The starting design is a nanobody directed at a YtzH-like family protein from Bacillaceae. Residues are numbered sequentially along each chain, not by an antibody scheme.

Target sequence: MPINEKHKLSLLVDILKNQVEQQYMTTDEYDQISRLTSSLLHEGNLDQTLKQTFTSIQEQHYGNAHHFNQNDVEHWVETIQQYQSNDNNS

Starting nanobody: QVQLQESGGGLVQAGGSLRLSCAASGIILGIANAAWYRQTPGKQRERIAIIWSDGYTGYVDSVKGRFTISRDDAKNTMYLQMNSLIPEDTAVYYCNLGRAGYSGIERFWGRGTQVTVSS

This is the structural model for those sequences.
């Protein structure tokens, strides 16, 4: 994954972790998640697991008024972190 | 079979400290989120501290700066160091593991340990 996209992914994870920890999301954070996932989905060589995760975030974002299901957020974070630990270098 | 066993609860005066332990068997803590929840009678359990599988920690505002979550992977045990306790911290404390499954998060719970803070 390119360095710029790794930074966006890390920022997304940090925001999602904070939502789980605080059980609250500001309008700014909610909008930031939408912008980050949209930007990440534009990458042409995106791993399928990440693509599914970002798509799921987008679908819930579109369908909710500033609230994510907390179990889903926790699942998204752990799924992304498993990818990060197994990041493909070859 | 996954089993989680809390220990270290008890009665303490306000301003005091306690250290809770959660020993896990049947699951490796390092592959899961580990968290402490607490519950007072008539209220829902609330998560107060989490240690993510990558080791990053987070806290709710009411305990931030007073409580510290940690994990000892060699002992497969999670801890909650609770300092500057106040009567509002009185609750049953539960350890919880969240493991990413195919379709969602899989949760495992301990039986809980009572913490009582007297003024």
């Amino acid at each position: 994954m390119p360095i710029n996209e790794k930074h966006k992914l890390s920022l997304l994870v940090d925001i999602l972790k904070n939502q789980v920890e605080q059980q609250y999301m500001t309008t700014d954070e909610y909008d930031q998640i939408s912008r980050l996932t949209s930007s990440l989905l534009h990458e042409g060589n995106l791993d399928q697991t990440l693509k599914q995760t970002f798509t799921s975030i987008q679908e819930q974002h579109y369908g909710n008024a500033h609230h994510f299901n907390q179990n889903d957020v926790e699942h998204w974070v752990e799924t992304i972190q498993q990818y990060q630990s197994n990041d493909n270098n070859s | 079979q996954v089993q989680l066993q809390e220990s270290g609860g008890g009665l303490v005066q306000a301003g005091g400290s306690l250290r809770l332990s959660c020993a896990a068997s049947g699951i490796i803590l390092g592959i899961a989120n580990a968290a402490w929840y607490r519950q007072t009678p008539g209220k829902q359990r609330e998560r107060i501290a989490i240690i993510w599988s990558d080791g990053y920690t987070g806290y709710v505002d009411s305990v931030k700066g007073r409580f510290t979550i940690s994990r000892d992977d060699a002992k497969n045990t999670m801890y909650l160091q609770m300092n500057s306790l106040i009567p509002e911290d009185t609750a049953v404390y539960y350890c919880n593991l969240g493991r990413a499954g195919y379709s969602g998060i899989e949760r495992f719970w301990g039986r809980g340990t009572q913490v009582t803070v007297s003024s």

The nanobody sits on a mostly helical surface. In CDR2, Trp52 lies against the target's Lys17, Val20, Glu74 and Val77, flanked by the polar contacts of Ser53 and Asp54. CDR3 covers the target helix from Asn71 to Glu78. Target Glu74 also receives a hydrogen bond from Asn33 of CDR1 and a salt bridge from framework Arg47.

All structures, and all verdicts on whether binding rises, falls or holds, come from computation rather than measurement. Each candidate carries swaps in the nanobody and is compared with the template, the best design so far.

## Candidate 1: p.Arg107Lys

Arg107 in CDR3 hydrogen-bonds to target Asn71 and forms a salt bridge with Glu74. Lysine here is predicted to weaken binding greatly, and the complex cannot be modelled with confidence. The charge survives, so what is missed may be arginine's broad guanidinium group, which can serve both partners at once.

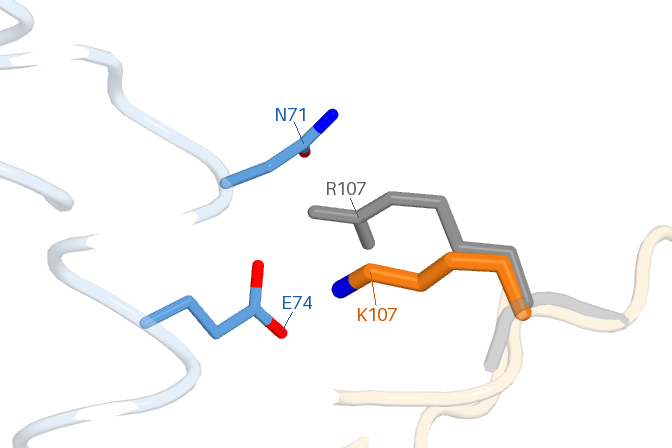
p.Arg107Lys overlaid on the template's pose near target Asn71 and Glu74, with the old side chain gray, the new one orange and target residues blue. Dashes in these pictures mark polar contacts in a single prediction; some don't hold up in repeat predictions, and the text doesn't count them.

## Candidate 2: p.Tyr59Gly

Tyr59 in CDR2 only grazes the target's Glu21 and Gln22. Replacing it with glycine is predicted to strengthen binding, and this candidate becomes the template. Gly59 makes no lasting target contact, and the nanobody's Asn33 stops resting against Glu78. These contacts do not explain the gain.

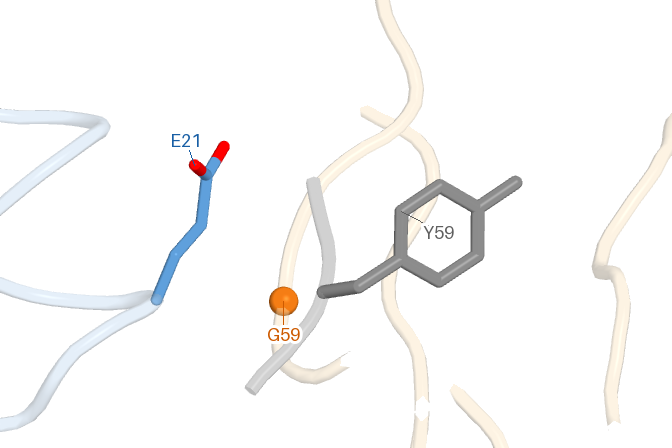
p.Tyr59Gly, with target Glu21.

## Candidate 3: p.Arg107Lys

The lysine swap returns in the Gly59 template, where Arg107 still links target Asn71 and Glu74. The predicted effect is again strongly negative, with no reliable placement. Positive charge alone appears insufficient in either background.

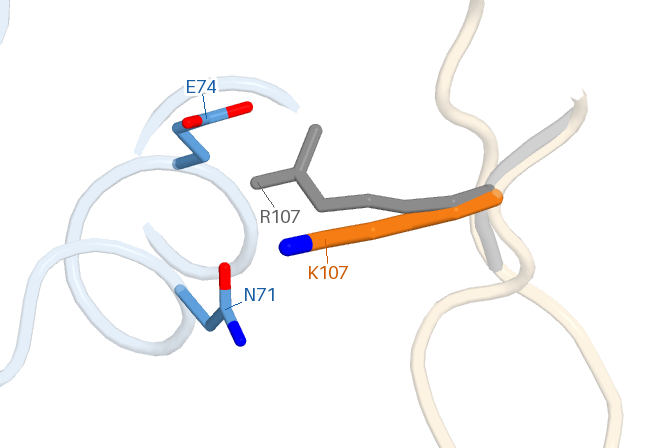
p.Arg107Lys overlaid on the template's pose, with target Asn71 and Glu74.

## Candidate 4: p.Ala100Thr

Ala100 in CDR3 rests against target Glu78. The threonine candidate is expected to be a far weaker binder, and its position on the target is uncertain. A branched side chain may crowd a spot that suits a methyl group.

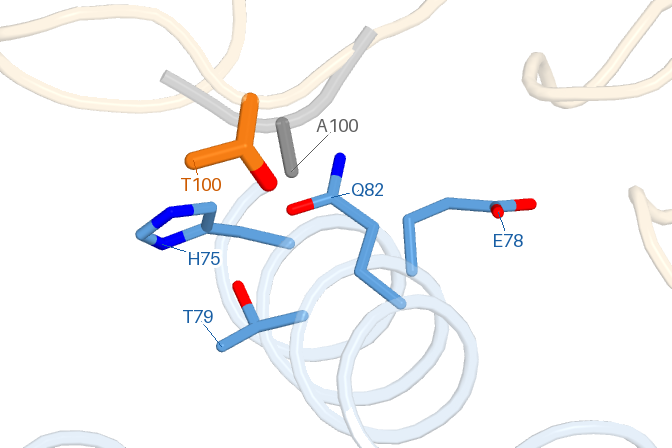
p.Ala100Thr overlaid on the template's pose, with target His75, Glu78, Thr79 and Gln82.

## Candidate 5: p.Ser103Thr

Ser103 in CDR3 brushes target His75. Adding a methyl group to make threonine is predicted to be very damaging, and no dependable complex emerges. So light a contact hardly accounts for this; branching might disturb the loop's shape.

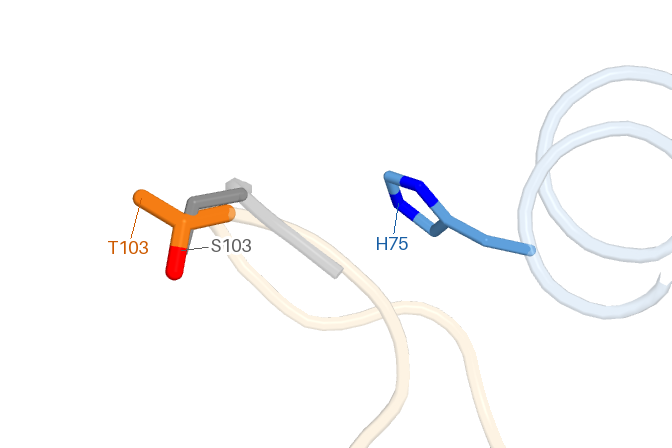
p.Ser103Thr overlaid on the template's pose, with target His75.

## Candidate 6: p.Asp54Thr

Asp54 in CDR2 forms a salt bridge with target Lys17 and leans on Gln81. Threonine is predicted to weaken binding sharply, leaving the binding mode unresolved. A neutral side chain cannot balance the lysine's charge, which probably contributes.

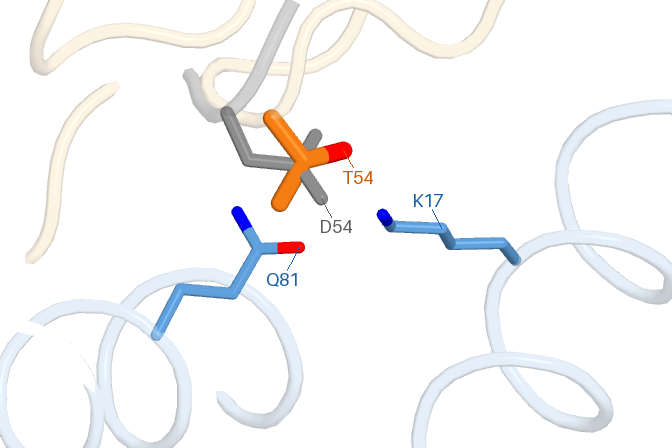
p.Asp54Thr overlaid on the template's pose, with target Lys17 and Gln81.

## Candidate 7: p.Ile31Pro and p.Ser103Gly

Ile31 in CDR1 skims the target's Glu78 and Gln82, while Ser103 skims His75. Swapping in proline and glycine, respectively, has a strongly negative predicted effect.

Pro31 still grazes Glu78, and Gly103 grazes His75. Nanobody Asn33 gains a hydrogen bond and close contact with Glu78, whereas Ser53 loses its backbone hydrogen bond to that residue. Proline restricts a backbone and glycine loosens it, so altered loop geometry is plausible, but neither swap can be singled out.

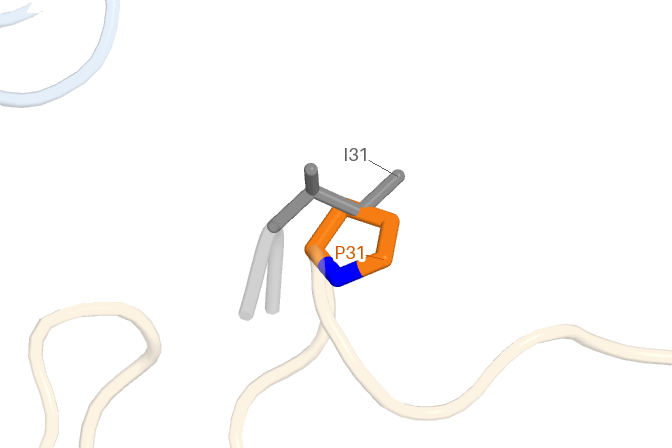
p.Ile31Pro, with no target residue close enough to be drawn.

## Candidate 8: p.Gly98Lys

Gly98 in CDR3 makes only marginal contact with target Glu78. With lysine there, the nanobody is expected to be a much weaker binder and cannot be placed reliably. Although the nearby target surface is acidic, there may be no room for a long side chain.

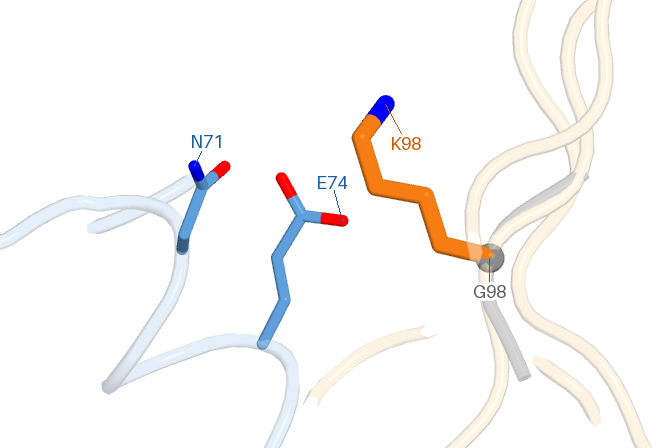
p.Gly98Lys overlaid on the template's pose, with target Asn71 and Glu74.

## Candidate 9: p.Ser53Gly and p.Ile105Leu

Ser53 in CDR2 hydrogen-bonds to the target's Glu78 and Gln81, and Ile105 in CDR3 lies across Asn71, Glu74 and His75. Changing them to glycine and leucine is predicted to be highly damaging, with no trustworthy model of the complex. The lost hydroxyl, the reshaped hydrophobic side chain or both could be responsible.

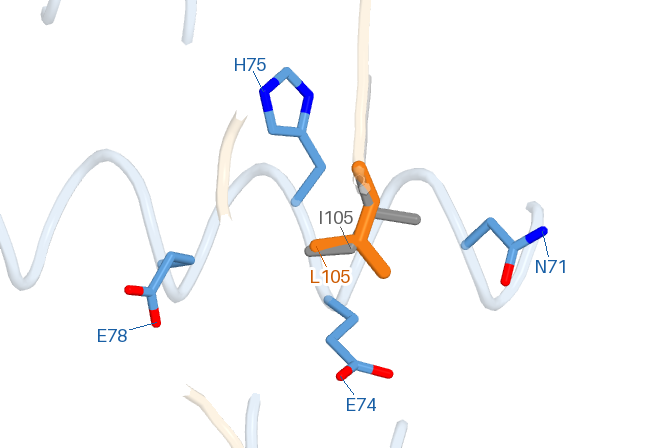
p.Ile105Leu, with target Asn71, Glu74, His75 and Glu78.

## Candidate 10: p.Asp54Glu

Glutamate lengthens Asp54, the partner of target Lys17 and Gln81, while keeping its charge. The swap is predicted to weaken binding greatly, and the pose becomes uncertain. Taken with the threonine result, this suggests that the site needs a carboxylate held at aspartate's short reach.

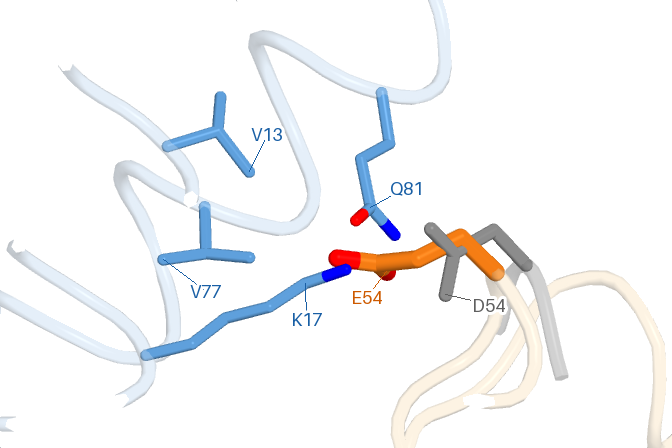
p.Asp54Glu overlaid on the template's pose, with target Val13, Lys17, Val77 and Gln81.

## Candidate 11: p.Gly104Trp

Gly104 in CDR3 lightly touches target His75. For tryptophan, the predicted effect is heavily negative, and no convincing arrangement is found. The bulky indole may not fit between the loop and the target helix.

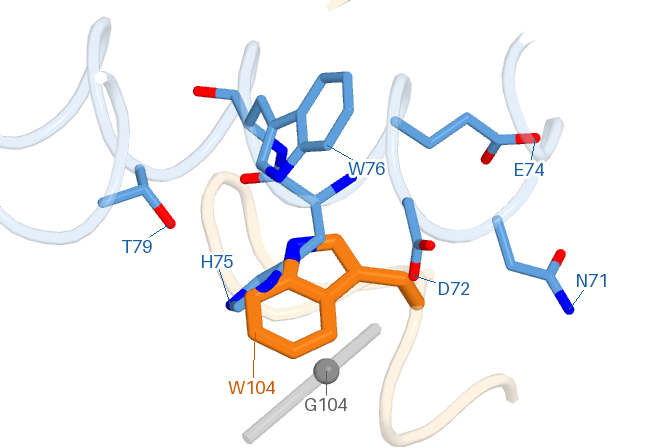
p.Gly104Trp overlaid on the template's pose, with target Asn71, Asp72, Glu74, His75, Trp76 and Thr79.

## Candidate 12: p.Ile105Val

Valine trims one carbon from Ile105, which covers target Asn71, Glu74 and His75. This candidate is expected to be a far weaker binder, and its docking is doubtful. Isoleucine's exact shape probably matters, a reading compatible with the earlier leucine pairing.

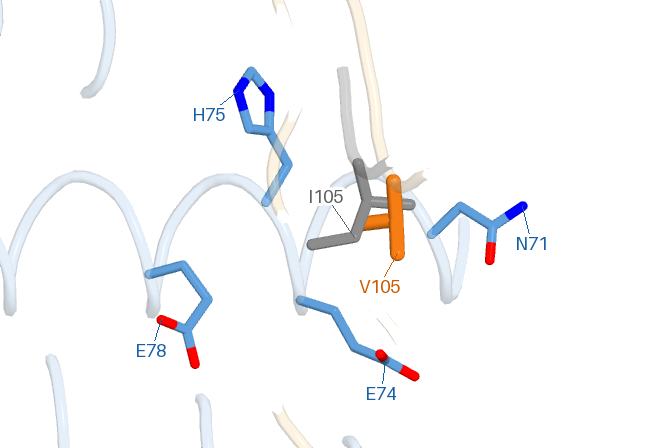
p.Ile105Val, with target Asn71, Glu74, His75 and Glu78.

## Candidate 13: p.Trp52Phe

Trp52 spans the target's Lys17, Val20, Glu74 and Val77 and hydrogen-bonds to Glu21. Phenylalanine is predicted to be severely damaging, and the modelled complex is unreliable. Its smaller ring offers less surface and lacks the indole NH donor, and both losses likely count.

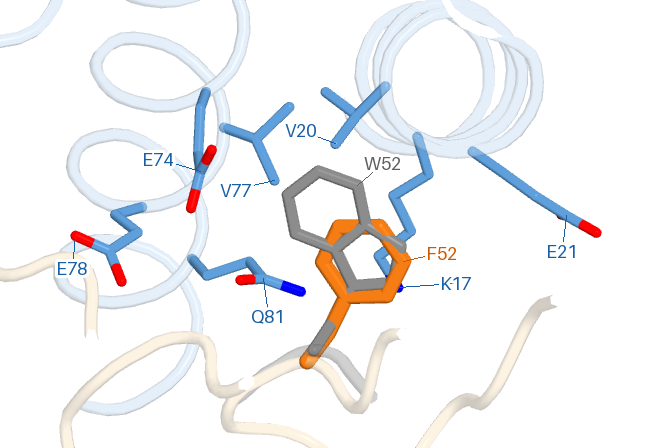
p.Trp52Phe, with target Lys17, Val20, Glu21, Glu74, Val77, Glu78 and Gln81.

## Candidate 14: p.Asn33Val

In the template, Asn33 of CDR1 hydrogen-bonds to target Glu74. Valine is predicted to be advantageous and is carried forward alongside Gly59.

Val33 nestles against Glu74 and Glu78, and Tyr102 in CDR3 gains a hydrogen bond to target Gln52. Glutamate has a nonpolar stem beneath its charged tip, and covering such stems may be worth more here than the lost hydrogen bond.

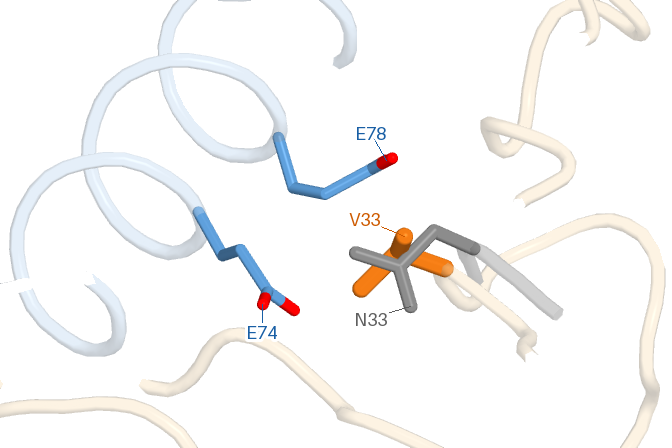
p.Asn33Val, with target Glu74 and Glu78.

## Candidate 15: p.Tyr56Lys and p.Gly104Asn

Tyr56 in CDR2 rests on target Lys17, and Gly104 grazes His75. Lysine and asparagine at these respective positions are together predicted to strengthen binding, and both enter the template.

Lys56 only brushes the target's Asp14 and Lys17, while Asn104 forms a backbone hydrogen bond with His75. Asparagine may settle the loop without tryptophan's bulk, and lysine may benefit from the nearby aspartate, but their contributions cannot be separated.

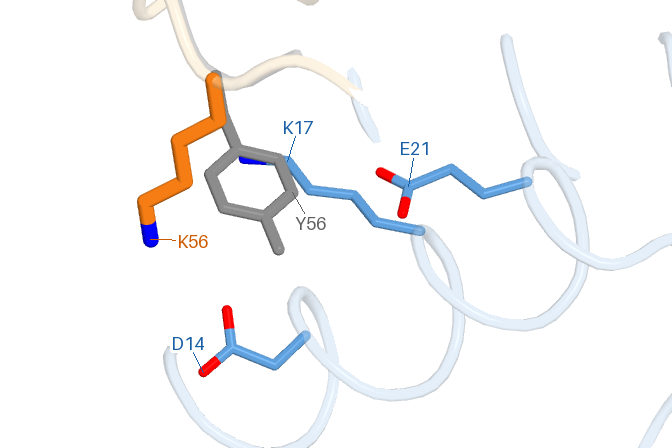
p.Tyr56Lys, with target Asp14, Lys17 and Glu21.

## Candidate 16: p.Arg107Asn

Arg107 retains its hydrogen bond to target Asn71 and its salt bridge with Glu74. Asparagine is predicted to weaken binding drastically, with no credible placement. It is short and neutral; since lysine also fares poorly, the site probably needs charge, reach and guanidinium geometry together.

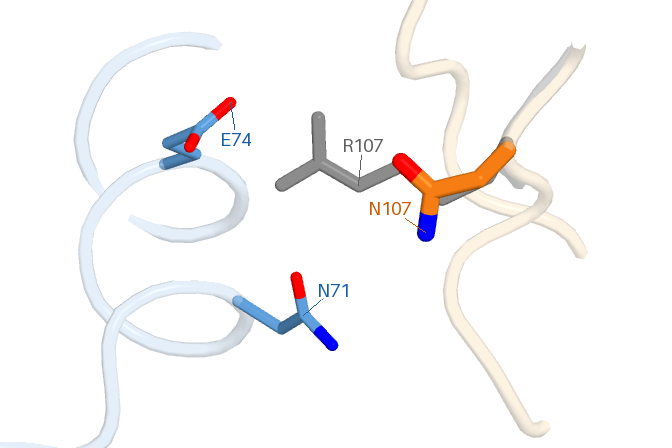
p.Arg107Asn overlaid on the template's pose, with target Asn71 and Glu74.

## The resulting design

Candidate 15 is the best overall, combining p.Asn33Val, p.Tyr56Lys, p.Tyr59Gly and p.Gly104Asn. It is expected to be a much stronger binder than the starting nanobody, and its interface is modelled with confidence.

Final nanobody: QVQLQESGGGLVQAGGSLRLSCAASGIILGIAVAAWYRQTPGKQRERIAIIWSDGKTGGVDSVKGRFTISRDDAKNTMYLQMNSLIPEDTAVYYCNLGRAGYSNIERFWGRGTQVTVSS

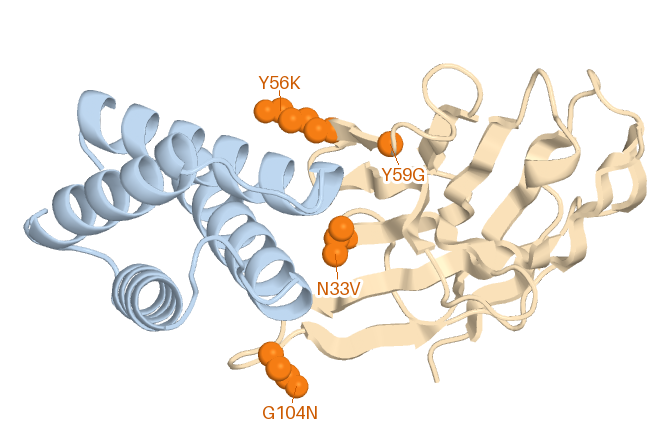
The final complex, with the target pale blue, the nanobody pale orange and side chains that differ from the start as orange spheres.

## What this target favors

The predictions favor tryptophan at nanobody position 52, covering target Val20 and Val77 and bonding to Glu21, with aspartate at 54 facing Lys17. Along the target's Asn71 to Glu78 stretch, they favor arginine at 107, isoleucine at 105 and compact nonpolar side chains, Val33 and Ala100, against the glutamates.

Hydrogen bonds complete the modelled interface: Ser53 to target Glu78 and Gln81, Arg47 to the Val20 backbone, Tyr102 to Gln52, and the backbones of Gly101 and Asn104 to His75. Of the lightly touching positions, 59 does better as glycine, and Asn104 is supported only in combination with Lys56.

The predictions argue against even conservative swaps at 52, 54, 105 and 107, against threonine at 100 or 103, and against large side chains at 98 or 104. Keeping a residue's charge or chemical class appears insufficient here unless its length and shape also fit.